# Nanobody design against a Hyphomicrobiales flavin reductase

Target sequence: MAEDEHSGPSLPKPSADQFKTSMRHLAGAVCVVTTGEGDQRTGFTATSVTALSADGPTIMTALNRGSSSWRALERGRHFCINILSAEHQAVAQSFSGFGGAQGADRYEGARWWQMETGGLALEGALASFDCELEEAIIHRSHAIVIGLVRTIATFDANEPLLYWRGAYRHLKA

Starting nanobody, numbered sequentially along the chain: DVQLQESGGGLVQAGGSLRLSCAASGSTGSINMIGWWRQAPGKEREFVARITRGGSTNLADSVKGRFTISIDSAENTLALQMNRLKPEDTAVYYCFALSKRPYWGQGTQVTVSS

The predicted pose of the binder on its target:
Amino acid sequence: MAEDEHSGPSLPKPSADQFKTSMRHLAGAVCVVTTGEGDQRTGFTATSVTALSADGPTIMTALNRGSSSWRALERGRHFCINILSAEHQAVAQSFSGFGGAQGADRYEGARWWQMETGGLALEGALASFDCELEEAIIHRSHAIVIGLVRTIATFDANEPLLYWRGAYRHLKA
Amino acid sequence: DVQLQESGGGLVQAGGSLRLSCAASGSTGSINMIGWWRQAPGKEREFVARITRGGSTNLADSVKGRFTISIDSAENTLALQMNRLKPEDTAVYYCFALSKRPYWGQGTQVTVSS
């Protein structure tokens, strides 16, 4: 029997605030996901990027379906995942909407090049993964997107940009 | 390290042809893909064409049927034959090589007048 949402002993759910507060303890590597074309290019800052399988290979991340990034990604069916170095905090902030940056404006202040599927790679990212959208799994307000990786470009940098407890962090190497 | 040097750019009328060349030197044995990207004013560098180590080619939709990418085995050079050029093909064309990391040439200007 499938575990139904409402049968058996009903345990209380944590509040949204408790969940958000607790999730701040999960340290994450900061990535920027780019999608869209030309004047409609957009993207978002993510800490939910993870390798899925070396067979493909495939990589995944999640995003809010209400975002311009979801609309552009769904339409164009491609995206590029950029793992940020410690020097890319301003890029991370721009793609999270800091200072009001939207759409193509988020790309200002950095240099980019188009990968084969159309997504934009950040010059100097620790790694850039050129993805075709292979599958999107809709769950409530979000989508989990699985990308088939076509090309990987790597740049030698000495440390990643991290996010932990609501702040950008750096390793001491 | 890999060094890339482009040649063959210039001014041409719409409908005309140009052939770009790229000479690669240095640690060329590690190159897994080599190709051409271009950048028009106010735009990012966009993909044009590439060849992988295995010989697989790919071209951007905007140039398919008009451009041909090849390696001249006698000269060990990468070439881009550009036919039926349009004003929208005007850009700086960069030779690009990907090993673990990307390498770029200095670029050659192609200008297509109407």
């Amino acid at each position: 029997m499938a575990e139904d949402e409402h049968s058996g002993p009903s345990l209380p759910k944590p509040s949204a605030d408790q969940f958000k507060t607790s999730m701040r303890h999960l340290a994450g590597a900061v990535c920027v996901v780019t999608t869209g074309e030309g004047d409609q290019r957009t993207g978002f800052t993510a800490t939910s990027v993870t390798a899925l399988s070396a067979d493909g290979p495939t990589i995944m991340t999640a995003l809010n379906r209400g975002s311009s990034s979801w609309r552009a990604l769904e339409r164009g069916r491609h995206f590029c995942i950029n793992i940020l170095s410690a020097e890319h905090q301003a890029v991370a902030q721009s793609f999270s909407g800091f200072g009001g940056a939207q759409g193509a404006d988020r790309y200002e202040g950095a240099r980019w090049w188009q990968m084969e599927t159309g997504g934009l790679a950040l010059e100097g990212a620790l790694a850039s993964f050129d993805c075709e959208l292979e599958e999107a799994i809709i769950h409530r307000s979000h989508a989990i997107v699985i990308g088939l990786v076509r090309t990987i470009a790597t740049f030698d940098a000495n440390e990643p940009l991290l996010y932990w407890r609501g702040a950008y962090r750096h390793l001491k190497a | 390290d890999v060094q890339l040097q482009e040649s063959g750019g210039g001014l041409v009328q719409a409908g005309g042809s140009l052939r770009l060349s790229c000479a690669a030197s240095g640690s060329t044995g590690s190159i897994n893909m080599i190709g051409w990207w271009r950048q028009a004013p106010g735009k990012e560098r966009e993909f044009v064409a590439r060849i992988t180590r295995g010989g697989s080619t790919n071209l951007a939709d905007s140039v398919k049927g008009r451009f041909t990418i090849s390696i001249d085995s006698a000269e060990n050079t990468l070439a881009l034959q550009m036919n039926r050029l349009k004003p929208e093909d005007t850009a700086v064309y960069y030779c690009f090589a990907l090993s673990k990391r990307p390498y770029w040439g200095q670029g050659t200007q192609v200008t297509v007048s109407s």

All structures and binding effects described here are computed estimates that would need to be confirmed by experiment.

## CDR3 beside target A153 to D156, and CDR1

R101N: predicted binding deteriorates sharply versus the starting design, which is the first incumbent. In CDR3, the binder's R101 lies against the ring of target F155. Asparagine is much shorter and uncharged, and with it the modelled complex has no reliable arrangement. The long arginine side chain may be needed to cover that ring. The starting design stays.

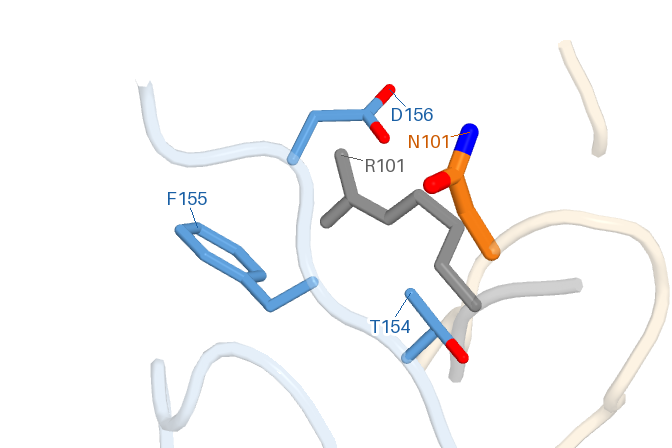
R101N overlaid on the earlier design's pose near target T154, F155 and D156, with the old side chain gray, the new one orange and target residues blue. Only one of the repeated predictions is pictured each time, with dashes for its possible hydrogen bonds; the description keeps to bonds found in a majority of the models.

With N32K installed, the binder is predicted to be superior to the incumbent. Neither asparagine nor lysine at this CDR1 position keeps a steady contact with the target, so direct contacts do not explain the gain. An effect on loop shape or overall charge is possible. N32K is carried forward.

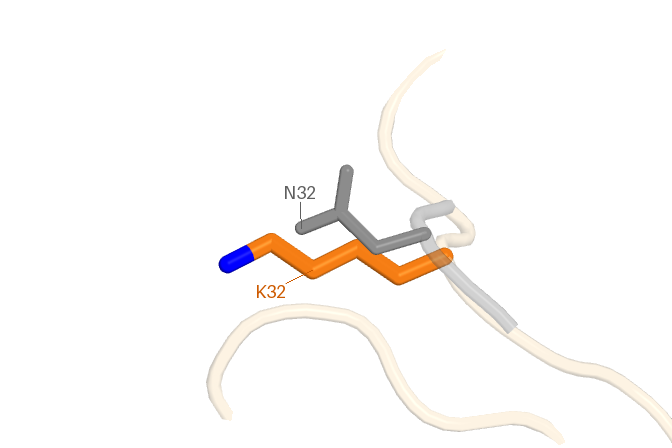
N32K, with no target residue close enough to be drawn.

The R50W+F96Y+L98E+R101K mutant is expected to engage the target far less strongly than the incumbent does. All of these swaps fall on interface residues. The binder's R50, in CDR2, rests against target E116 and forms a salt bridge with it. In CDR3, F96 sits on target W113 and L98 on target A153, while R101 covers target F155 and, in this incumbent, pairs with target D156.

The mutant cannot be placed on the target with confidence. Tryptophan removes the charge that matches E116, and glutamate brings a charge to a nonpolar contact. Either could be costly, but the milder changes to tyrosine and lysine cannot be cleared, since all were made together. None is kept.

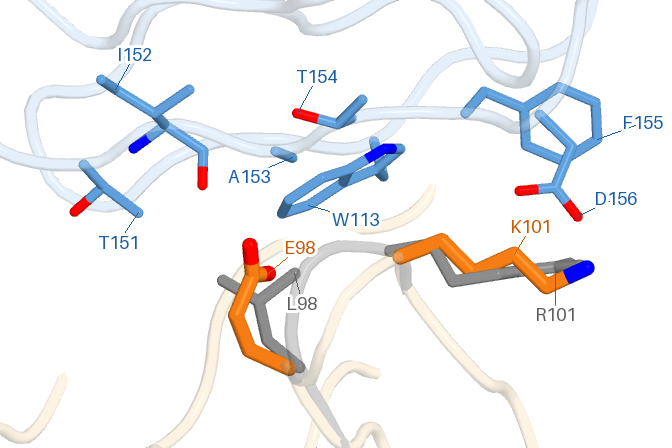
L98E and R101K overlaid on the earlier design's pose, with target W113 and T151 through D156.

L98I: predicted binding falls far below the incumbent's. Leucine gives the binder a hydrophobic contact with the small side chain of target A153, whereas the isoleucine mutant has no dependable docking position. The two residues match in size and are both nonpolar, but isoleucine branches closer to the backbone. This suggests that shape matters here as well as hydrophobicity. L98 stays.

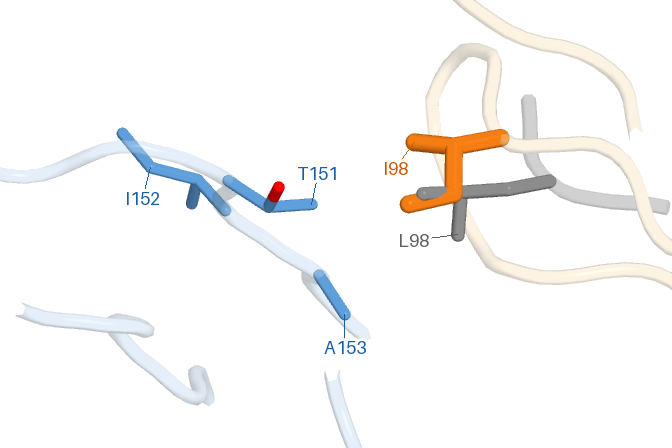
L98I beside target T151, I152 and A153.

With R101N installed, this time alongside K32, the binder is again predicted to be far inferior. In this background the arginine both lies on target F155 and forms a salt bridge with target D156. Asparagine has neither the same reach nor the charge, and the placement of the binder again becomes uncertain. The same result in both backgrounds suggests that K32 cannot make up for losing the arginine, which is retained.

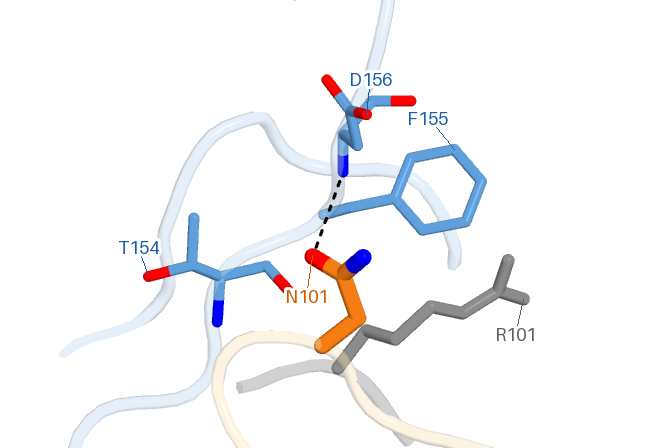
R101N near target T154, F155 and D156.

The S99V mutant is computed to engage the target far more strongly than the incumbent does. Position 99 is in the binder's CDR3 and has no stable target contact as either serine or valine, so the contacts leave this large gain unexplained. Valine favors an extended backbone, and one possibility is that it steadies the stretch that presents L98, K100 and R101 to the target. The new incumbent carries N32K+S99V.

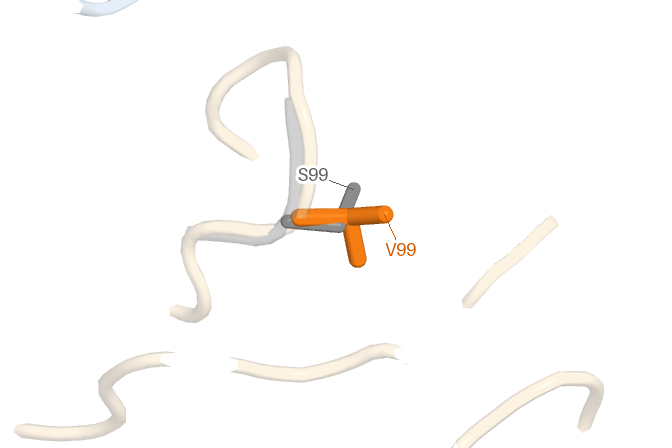
S99V, with no target residue near enough to be shown.

## CDR2 beside target E116, and CDR1

N58D: predicted binding deteriorates greatly versus the incumbent. The binder's N58, in CDR2, hydrogen-bonds to E116, which sits in a target loop. With aspartate, no convincing bound arrangement emerges. The swap keeps the size of the side chain but replaces a hydrogen-bond donor with a negative charge, so repulsion from the glutamate is a likely cause. It is discarded.

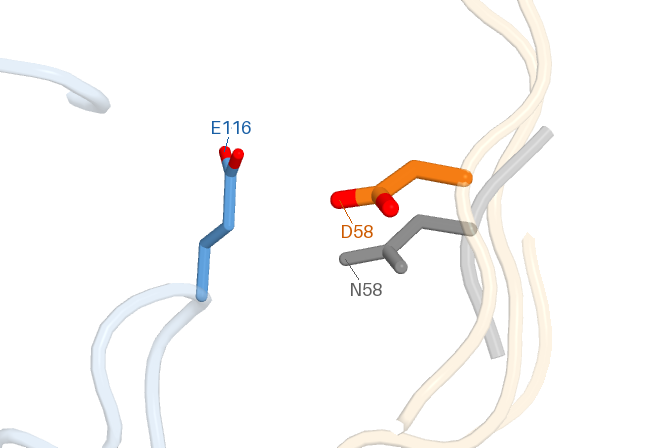
N58D next to target E116.

With N58Y installed, the binder is expected to be much weaker than the incumbent. Tyrosine leans against target E116 but does not reproduce the asparagine's hydrogen bond. Over in CDR3, the binder's P102 also loses a contact it makes with target F155 in the incumbent. A bulky ring seems a poor substitute for the polar interaction, and it may shift how the whole binder sits. N58 remains.

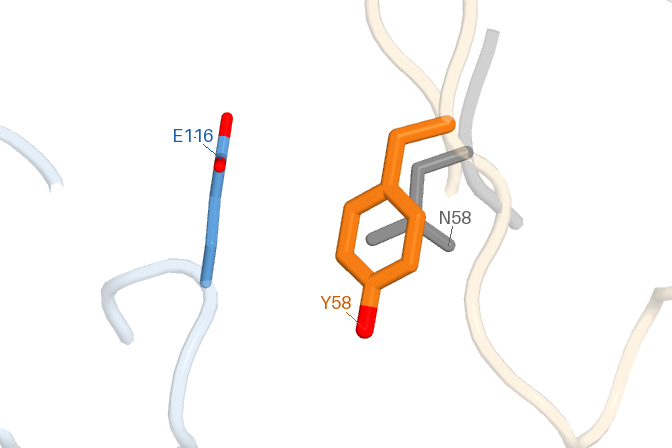
N58Y next to target E116.

The M33Y mutant is predicted to engage the target less strongly than the incumbent does. The binder's M33, in CDR1, has no lasting contact with the target. Tyrosine reaches target T151, but the contact between binder P102 and target F155 disappears. The ring may gain its foothold at the expense of the fit nearby, so an added contact need not be a net benefit. The swap is dropped.

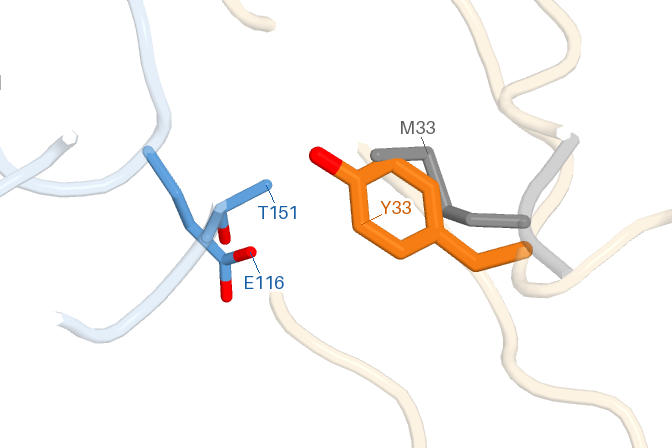
M33Y with target E116 and T151.

N58S: modelled binding declines relative to the incumbent. Serine still hydrogen-bonds to target E116. However, the binder's R50 no longer nestles against that glutamate, and its P102 comes away from target F155. Keeping a hydrogen bond is apparently not sufficient, perhaps because the shorter side chain makes it with a different geometry. The incumbent is unchanged.

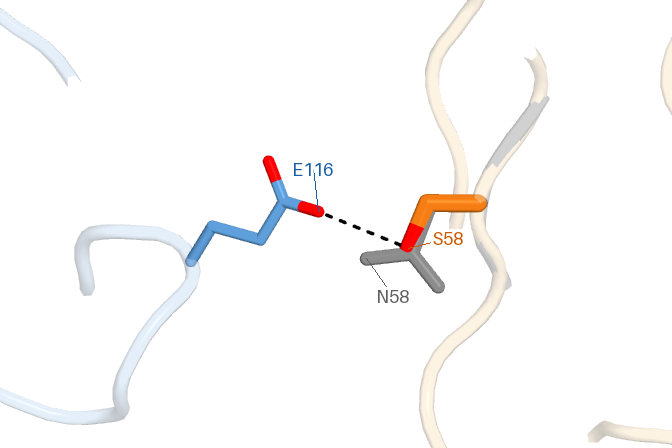
N58S next to target E116.

With K32Y installed, the binder is predicted to be far inferior to the incumbent. Like lysine, tyrosine at this CDR1 position forms no persistent contact with the target, though binder P102 again parts from target F155. The local contacts do not account for so large a drop. Lysine outperforms both asparagine and tyrosine, which would fit an indirect benefit from its charge or flexibility. K32 stays.

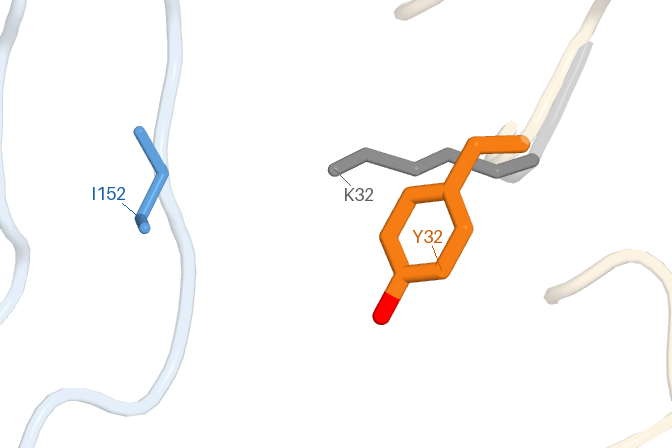
K32Y with target I152.

The N58R mutant is expected to engage the target less strongly than the incumbent does. Arginine might seem a natural partner for target E116, yet in the model it only rests against it, with no salt bridge and without the asparagine's hydrogen bond. The contact between binder P102 and target F155 is lost as well. Positive charge alone does not appear to satisfy this site, and the swap is not kept.

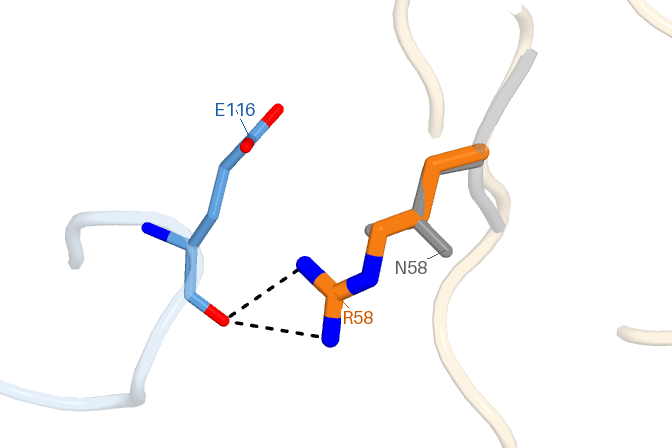
N58R next to target E116.

## The binder's loops around target W113, E116 and A153

S30P+I31F+K32S+P102E: predicted binding deteriorates steeply versus the incumbent. The binder's CDR1 residues S30, I31 and K32 have no steady hold on the target, whereas its P102, in CDR3, sits against the rings of target W113 and F155. The mutant has no trustworthy bound pose. Placing a carboxylate on that aromatic surface is a plausible cause, but the mutant also gives up the favorable K32 and may reshape CDR1, so the loss cannot be pinned on one swap. All are discarded.

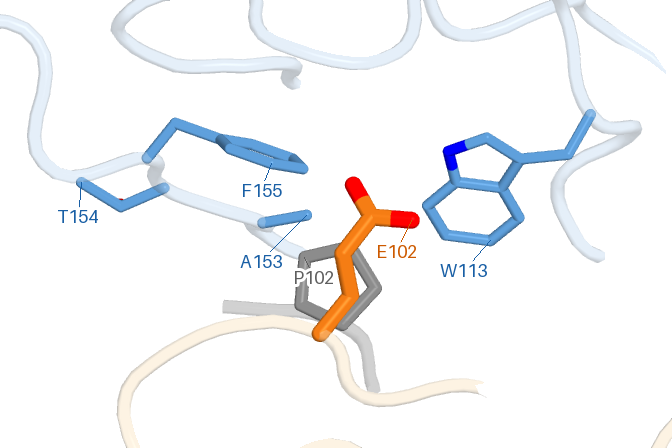
P102E overlaid on the earlier design's pose, with target W113, A153, T154 and F155.

With M33I+T52D+N58K+F96M installed, the binder is predicted to be superior to the incumbent. In CDR2, K58 lies along target E116 and hydrogen-bonds to its backbone, taking over from the asparagine's hydrogen bond. In CDR3, M96 rests on target W113 as phenylalanine did, so this contact does not require an aromatic ring. I33 just grazes target T151, which methionine did not steadily reach, and position 52 remains without a stable contact.

Elsewhere, the binder's framework residue F47 gains a contact with target Q114, while its R50 lies less closely against target E116 but keeps the salt bridge. Lysine's combination of packing and hydrogen bonding, seen with neither arginine, tyrosine nor serine, is an appealing explanation. However, no mutant isolates it or any of its companions. The whole set is carried forward.

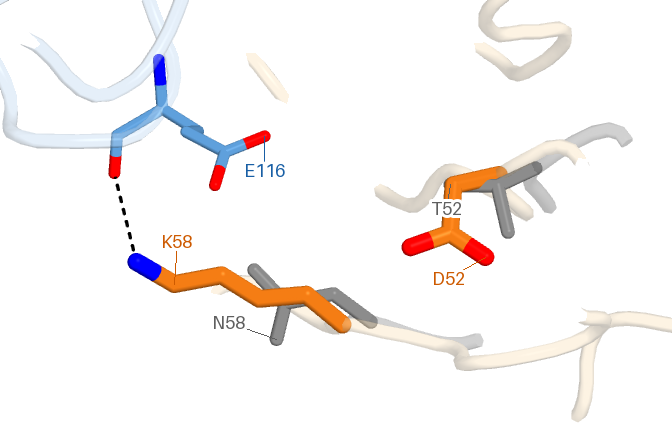
N58K and T52D with target E116.

The P102W mutant is computed to engage the target far less strongly than the incumbent does. The binder's compact proline ring contacts both target W113 and F155, and it also restricts the CDR3 backbone. With tryptophan, the model finds no secure placement. Although tryptophan can stack on aromatic residues, it may be too large for this space, or the loop may depend on proline's rigidity. P102 is retained.

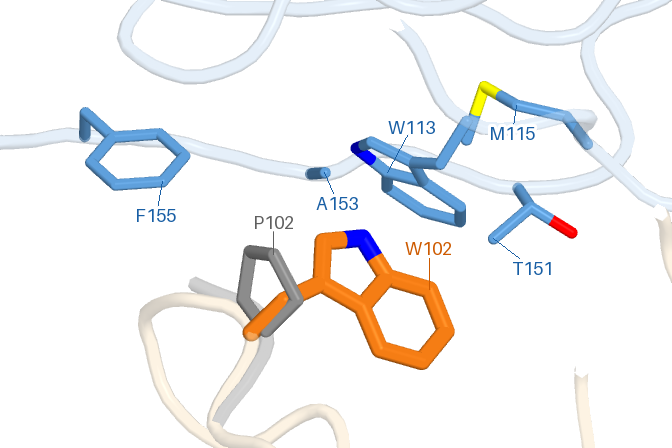
P102W overlaid on the earlier design's pose, with target W113, M115, T151, A153 and F155.

L98S: predicted binding drops far below the incumbent's. Small, polar serine cannot offer the hydrophobic surface that the binder's leucine presents to target A153, and the bound arrangement becomes unreliable. Taken with the isoleucine result, this suggests that the site depends on both leucine's nonpolar bulk and its shape. The incumbent stands.

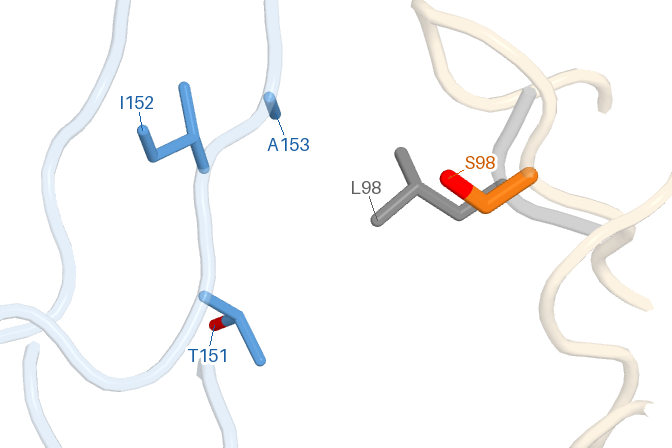
L98S beside target T151, I152 and A153.

## The resulting complex

The best design overall is N32K+M33I+T52D+N58K+F96M+S99V. It is predicted to bind far better than the starting nanobody, and its interface is modelled with confidence.

Final sequence: DVQLQESGGGLVQAGGSLRLSCAASGSTGSIKIIGWWRQAPGKEREFVARIDRGGSTKLADSVKGRFTISIDSAENTLALQMNRLKPEDTAVYYCMALVKRPYWGQGTQVTVSS

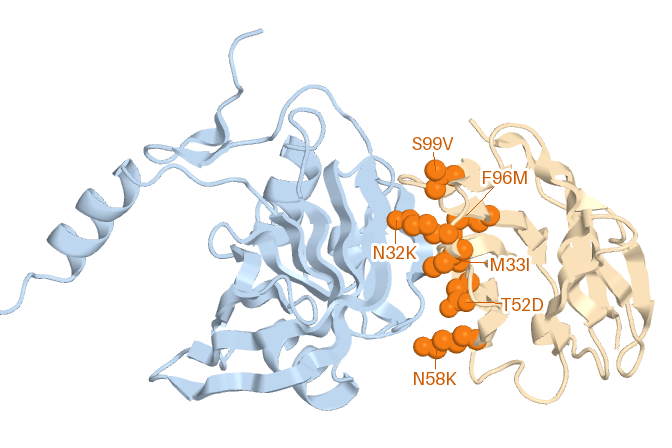
The whole final complex, with the target pale blue, the binder pale orange and side chains that differ from the start as orange spheres.

## What the target wants from a binder

The predictions favor a binder that surrounds target W113 with nonpolar surface and pairs with the exposed backbone of the target's strands. The binder's W37, R45, M96, P102 and W104 all lie against W113. Its W37, R45 and F47 hydrogen-bond with target Q114, and its E44 forms a salt bridge with target R41 while resting on target W112 and L120. The framework residues among these were never swapped, so their importance is inferred from contacts alone.

In CDR3, the predictions favor leucine at 98 against target A153, arginine at 101 over target F155, and proline at 102 against target W113 and F155. The backbones of binder K100 and R101 hydrogen-bond to the backbone of target T154, and in the final model it is K100 that pairs with target D156. Position 96 accommodates phenylalanine or, in the final combination, methionine. The swaps to avoid are isoleucine or serine at 98, asparagine at 101 and tryptophan at 102.

At target E116, the favored designs keep a salt bridge from binder R50 and a well-placed hydrogen-bond donor at 58, either asparagine or, with its accompanying swaps, lysine. Aspartate and tyrosine at 58 are strongly disfavored, and serine and arginine less so. Away from the main contacts, the predictions favor valine at binder position 99 and lysine at 32, although neither steadily touches the target, and they disfavor tyrosine at 32 or 33.